Designing a minibinder against OARD1

The surface covered here, on the ADP-ribose glycohydrolase OARD1, is made of several loops and the edge of a helix. Arginines and lysines are plentiful, interspersed with glycines, alanines and a few larger hydrophobic side chains. The binder is a helical protein of 89 residues that faces this patch with its second and third helices.

Target sequence: MAGSPNEDSEGSRITYVKGDLFACPKTDSLAHCISEDCRMGAGIAVLFKKKFGGVQELLSQQKKSGEVAVLKRDGRYIYYLITKKRASHKPTYENLQKSLEAMKSHCLKNGVTDLSMPRIGCGLDRLQWEHVSAMIEEVFDATDIRITVYTL

Starting binder: MSEYRREFEEKFREAQRLFRQAQRLSEEADEELREQFSDAREDFEDIQTDFEEADFENMSDEEADDLRSQFRYIIEAFLYLIGELRAEQ

The two are predicted to dock like this:
Amino acid sequence: MAGSPNEDSEGSRITYVKGDLFACPKTDSLAHCISEDCRMGAGIAVLFKKKFGGVQELLSQQKKSGEVAVLKRDGRYIYYLITKKRASHKPTYENLQKSLEAMKSHCLKNGVTDLSMPRIGCGLDRLQWEHVSAMIEEVFDATDIRITVYTL
Amino acid sequence: MSEYRREFEEKFREAQRLFRQAQRLSEEADEELREQFSDAREDFEDIQTDFEEADFENMSDEEADDLRSQFRYIIEAFLYLIGELRAEQ
């Protein structure tokens, strides 16, 4: 398997793509936010539940706010950032940052180089994207992980 | 404030209407959709309790924002569920 590991990339700069998140390259790992109860009853989380299943597997990981739960599917990882206790609650920026740090650590340990995600924290969770995107840039600044944010 | 009471009474009526619709449709759904409805019902019951116990006259803006987020979640959950239930017919 040949690669080009020395492309002069600018680090973890976020790329924006208008389109369906689930049409991303099949080799990209995915991320989105859920609650500790893994309800996935509304928002984009219902699509993750429908596509990847695994609710009991996620519950068995017993992750708390500020952590990340992970499924492995078809050779890539699906990251479930745990940002609040209940599905109907509002997350905090502090817990989101902690969850992003946990995800970064898992990515580095497991060789993940490409992440695709929605505007996490911003739909039903009502966080402000300008703050969330700045946080993502800061957390991933020292990495070569490429992040793509899908918008509709 | 009476403005919060009016706001949340309207949201509660909308959520309750959607709950009744989802409940009716779920009665003949497969087990996966019935379980999803059961989960949403539990969440709605918690939200209804918060709504009924709310002190709207003395409600802070933060408390209102929290309750608003709860209603936004449950309304979207019922709308999604109703769409899935209708597709299963």

All structures and outcomes are computed, so each statement about binding is a prediction drawn from a modeled interface. Every trial changes the binder and is compared with the parent, meaning the best design so far.

Trial 1. The changes are D to F at position 39, Y to H at position 80 and E to Q at position 84. In the parent, D39 and E84 form salt bridges with target R39 and K50, and Y80 rests on target V46. The variant comes out far behind in the prediction, with no reliable pose, and is dropped. Removing acids from a basic surface may be the cost, but the changes cannot be separated.

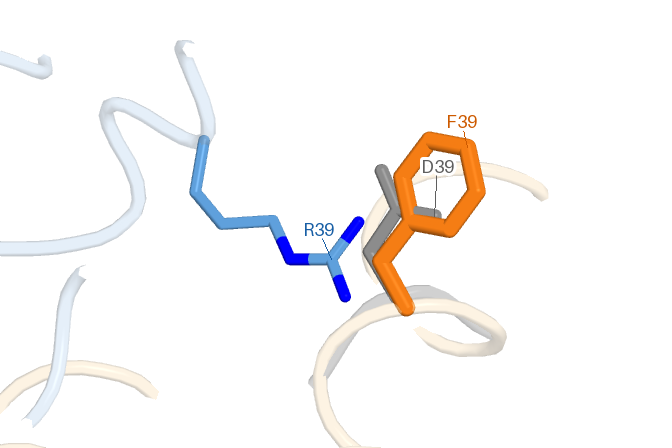
D to F at position 39 near target R39, laid onto the parent's pose, with the old side chain gray, the new one orange and the target blue. Only one of the repeated predictions is pictured each time, with dashes for its possible hydrogen bonds; the text goes by what most predictions agree on, which may be fewer bonds.

Trial 2. S to H at position 69, in helix 3, replaces a serine that hydrogen bonds to target R126. Predicted affinity increases, and this becomes the parent. The histidine hydrogen bonds to the backbone of target S88, H89 and L124 and lies against H89 and K90. Binder D66 gains a salt bridge to target K90, while D65 loses its bridge to R126. The ring probably helps by spanning loops that serine is too short to link.

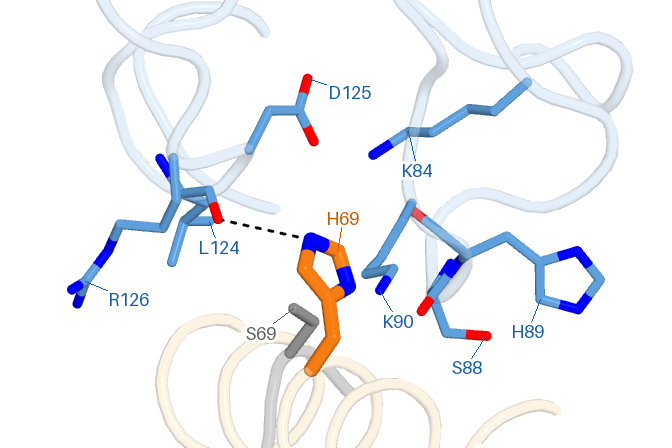
S to H at position 69, among target S88, H89, K90, L124 and R126.

Trial 3. This combines D to Q at position 39, D to K at position 43 and D to T at position 65. D39 and D43 pair with target R39, and D65 with target K90. The set is predicted to be severely damaging and yields no trustworthy pose, so the parent stays. Stripping acids while putting a lysine near an arginine plausibly spoils the charge match.

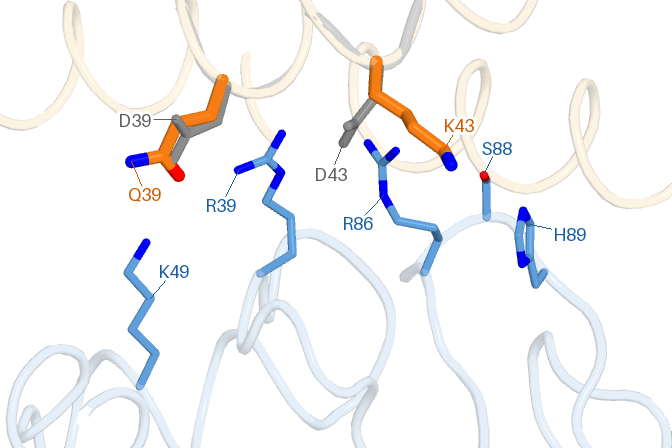
D to K at position 43 and D to Q at position 39, laid onto the parent's pose near target R39, K49 and R86.

Trial 4. E to Q at position 42 neutralizes a helix 2 residue that forms a salt bridge with target R39. The change is predicted to be tolerated, without a gain, and is not kept. The glutamine only grazes R39. This bridge seems dispensable, perhaps because binder D39 and D43 still engage the same arginine.

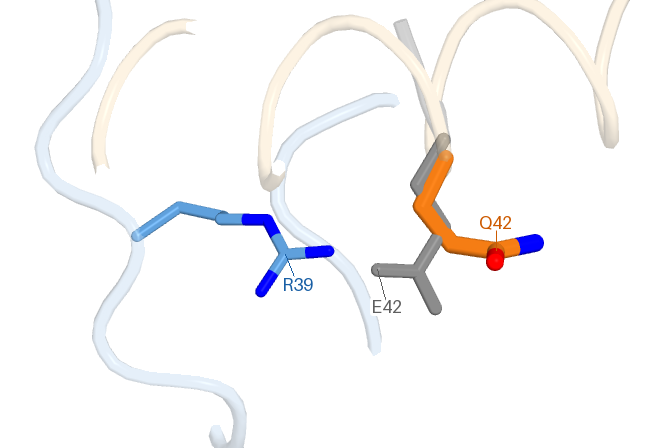
E to Q at position 42, beside target R39.

Trial 5. E to I at position 76 alters a helix 3 side chain lying against target L124. Predicted affinity is lower, and the change is discarded. Isoleucine still touches L124, but binder R72 no longer does, and binder D43 now sits near the like charge of target D37. Despite new contacts from helix 2 to target R86 and S88, the branched side chain may fit awkwardly here.

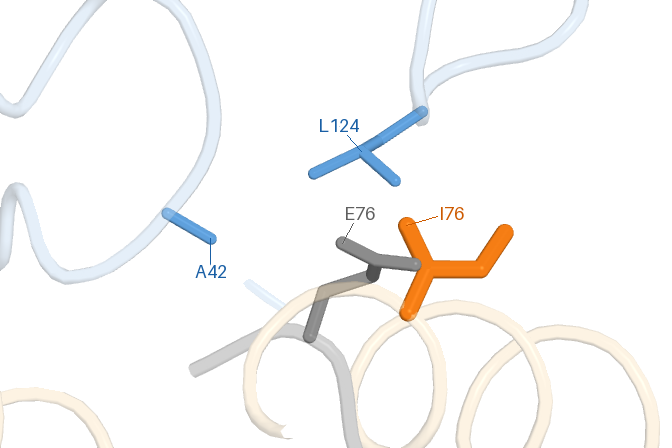
E to I at position 76, with target A42 and L124.

Trial 6. E to A at position 76 shortens that same neighbor of target L124. Predicted affinity is essentially unchanged, and the parent stands. Alanine keeps the contact, and binder R72 hydrogen bonds to the L124 backbone. The approach of binder D43 to target D37 recurs, so it hardly explains the isoleucine result. Shape appears to matter more than charge at this position.

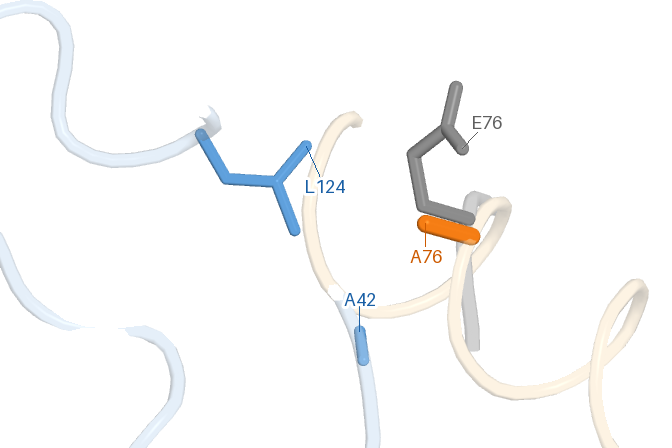
E to A at position 76, with target A42 and L124.

Trial 7. A to K at position 77 lengthens a helix 3 residue that just brushes target G41 and A42. This is predicted to destabilize the complex greatly and is rejected. The lysine touches G41 and hydrogen bonds to its backbone, but binder D65 and D66 lose target K90, and R72 loses target L124. A long side chain in tight quarters likely pries the helix away.

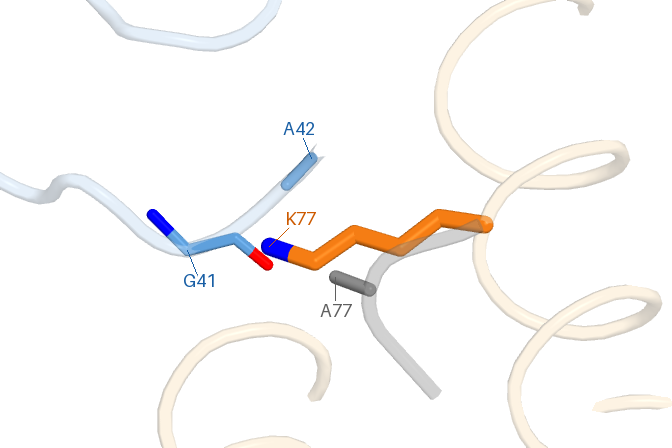
A to K at position 77, next to target G41 and A42.

Trial 8. Here the changes are D to W at position 39, E to W at position 76 and Y to F at position 80, whose old side chains meet target R39, L124 and V46 respectively. Predicted affinity falls sharply, and none is retained. Binder W39 contacts target R39 and K49, W76 reaches target A42, G43 and L124, and F80 stays on V46. The salt bridge from position 39 disappears, as does binder R72's contact with L124. Crowding and lost charge pairing are both possible causes.

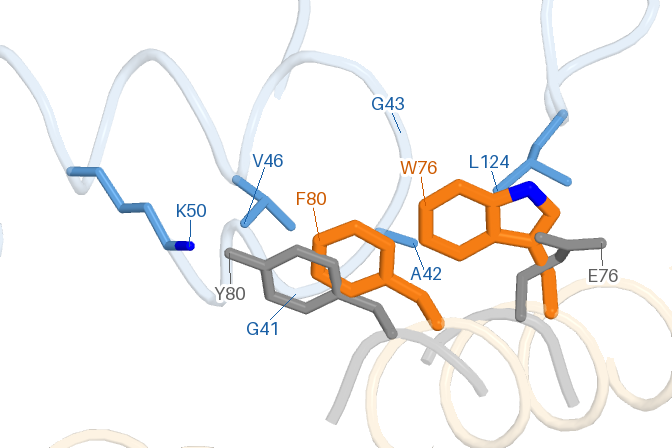
E to W at position 76 and Y to F at position 80, near target A42, G43, V46 and L124.

Trial 9. E to D at position 32 accompanies Y to W at position 73. E32 has no persistent partner, while Y73 sits against target A42, A87 and S88. The pair comes out ahead in the prediction and forms the new parent. The pose shifts, and binder D32 bridges to target K50. The tryptophan keeps the tyrosine's contacts, adds target L124 and hydrogen bonds to the A87 backbone. Binder E35 and Q36 pick up target K49 and V46, although D39 and D65 lose their salt bridges. Better filling between the loops and a new charge pair could each contribute.

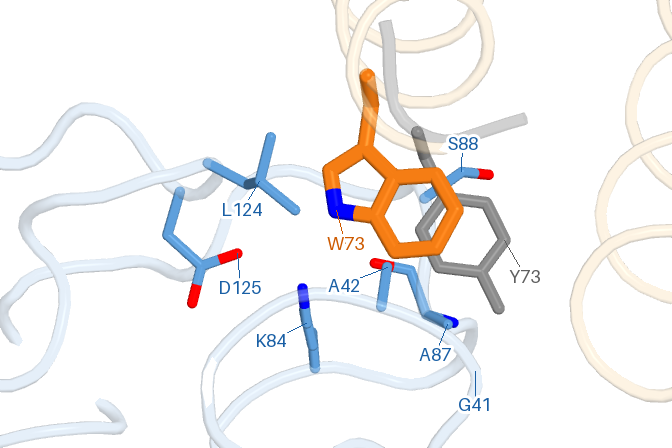
Y to W at position 73, among target A42, A87, S88 and L124.

Trial 10. E to R at position 27 reverses a charge in helix 1, where the glutamate has no lasting target contact. The prediction comes out about level, so the parent is kept. The arginine finds no partner either, presumably being too distant to matter.

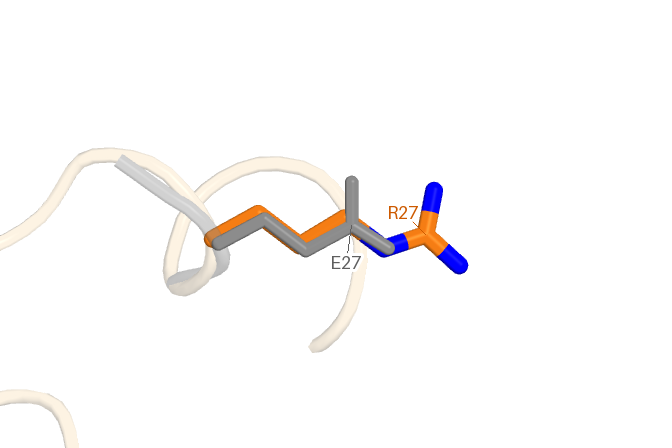
E to R at position 27, with no target residue near enough to draw.

Trial 11. The changes are Q to R at position 36, Q to H at position 70 and W to M at position 73. Q36 touches target V46, Q70 hydrogen bonds to target S88 and contacts H89, and W73 sits between the loops. Predicted affinity is much lower, no dependable pose emerges, and the variant is set aside. Losing the indole's broad surface and backbone hydrogen bond is a reasonable suspect, though the other changes may share the blame.

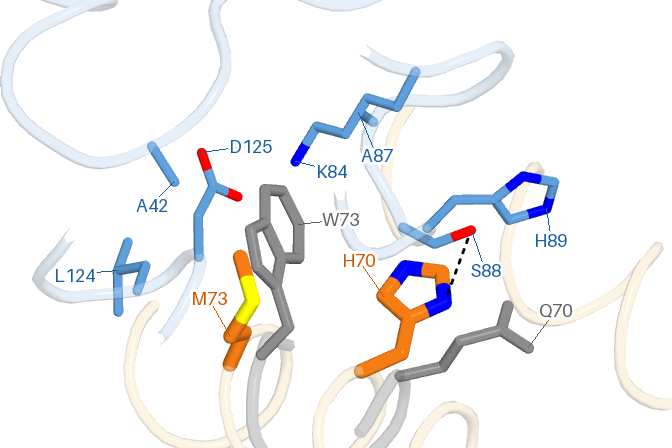
W to M at position 73 and Q to H at position 70, laid onto the parent's pose near target A87, S88, H89 and L124.

Trial 12. D to S at position 30 affects a binder loop residue with no regular target contact. It is predicted to be neutral and is not carried forward. Serine also stays clear of the target, suggesting that this acid adds little.

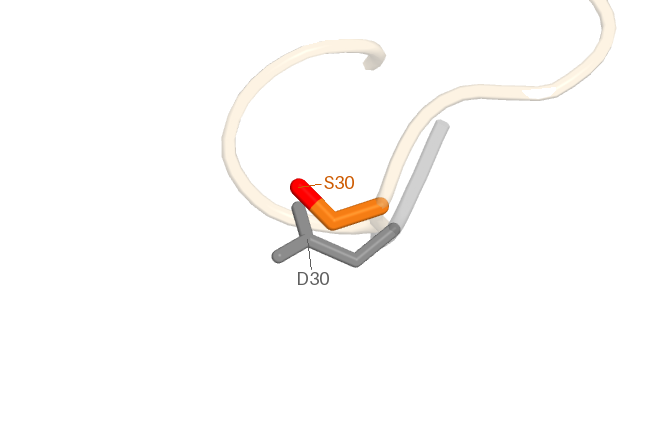
D to S at position 30, with no target residue close enough to show.

Trial 13. A to S at position 77 adds a hydroxyl where alanine now skims target A42. Predicted affinity holds steady, and alanine remains. Serine lightly touches target A42 and L124, while binder E35 loses some contact with target K49. Together with the lysine result, this suggests room for only a small residue.

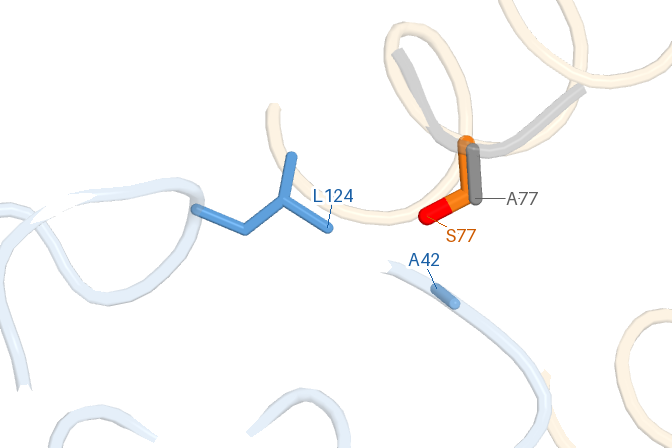
A to S at position 77, with target A42 and L124.

Trial 14. H to R at position 69 is paired with R to G at position 72. H69 now contacts target H89, K90, D125 and R126, and R72 lies against target R126 despite their like charges. The pair is predicted to destabilize the complex badly, gives no credible pose and is dropped. Arginine may be repelled by target K90 and R126, and glycine tends to weaken helices, but neither effect is isolated.

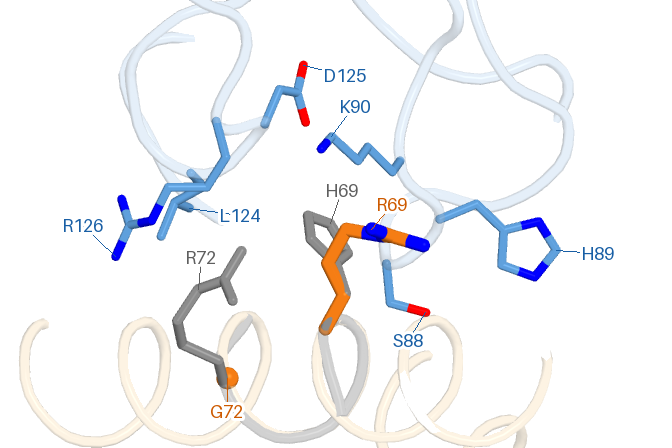
H to R at position 69 and R to G at position 72, laid onto the parent's pose near target H89, K90, D125 and R126.

Trial 15. This brings A to L at position 40, D to I at position 43 and Y to E at position 80. A40 grazes target G41, D43 bridges to target R39 but lies near target D37, and Y80 has no stable contact in this pose. The combination is predicted to be advantageous and is adopted. Binder L40 presses on target G41, I43 lies against target R39 and A87, and E80 hydrogen bonds to the backbone of target G43. Binder Q36 gains a hydrogen bond to the G41 backbone as D39 leaves R39 and G41. Added hydrophobic contact, relief of repulsion and new hydrogen bonds may all help.

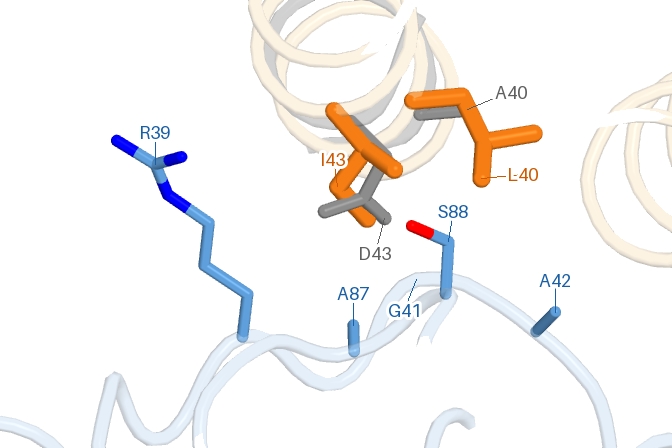
D to I at position 43 and A to L at position 40, near target R39, G41 and A87.

The best design is this last variant, which carries the changes from trials 2, 9 and 15 and comes out far ahead of the start in the prediction, with a confidently modeled interface.

Final binder: MSEYRREFEEKFREAQRLFRQAQRLSEEADEDLREQFSDLREIFEDIQTDFEEADFENMSDEEADDLRHQFRWIIEAFLELIGELRAEQ

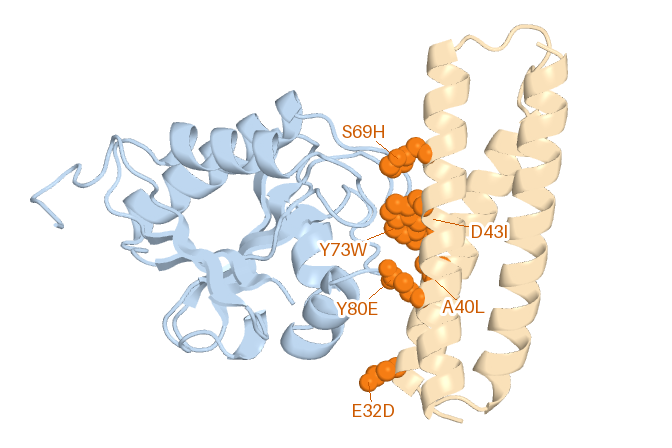
The final complex, with the target pale blue, the binder pale orange and the side chains that differ from the start as orange spheres.

The predictions favor a binder that fills the space among the target's loops and hydrogen bonds to their backbone. On helix 3, that means histidine at 69 near target H89 and K90, the only gain traced to a single change, along with Q70 at target S88 and a large aromatic at 73 between target A42, A87 and L124. On helix 2, the favored design places hydrophobic L40, I43 and I47 against target G41, A87 and S88.

Around these, acids suit the basic rim: binder D32 pairs with target K50, E35 and D39 with K49, E42 and D46 with R39, D50 with R86, and E76 with R126, while binder E80 meets the target G43 backbone. Individual acids can be expendable, as positions 42 and 76 suggest. The predictions argue for keeping position 77 small, avoiding branched or bulky residues at 76, and being wary of removing several interface acids at once or adding positive charge facing the target.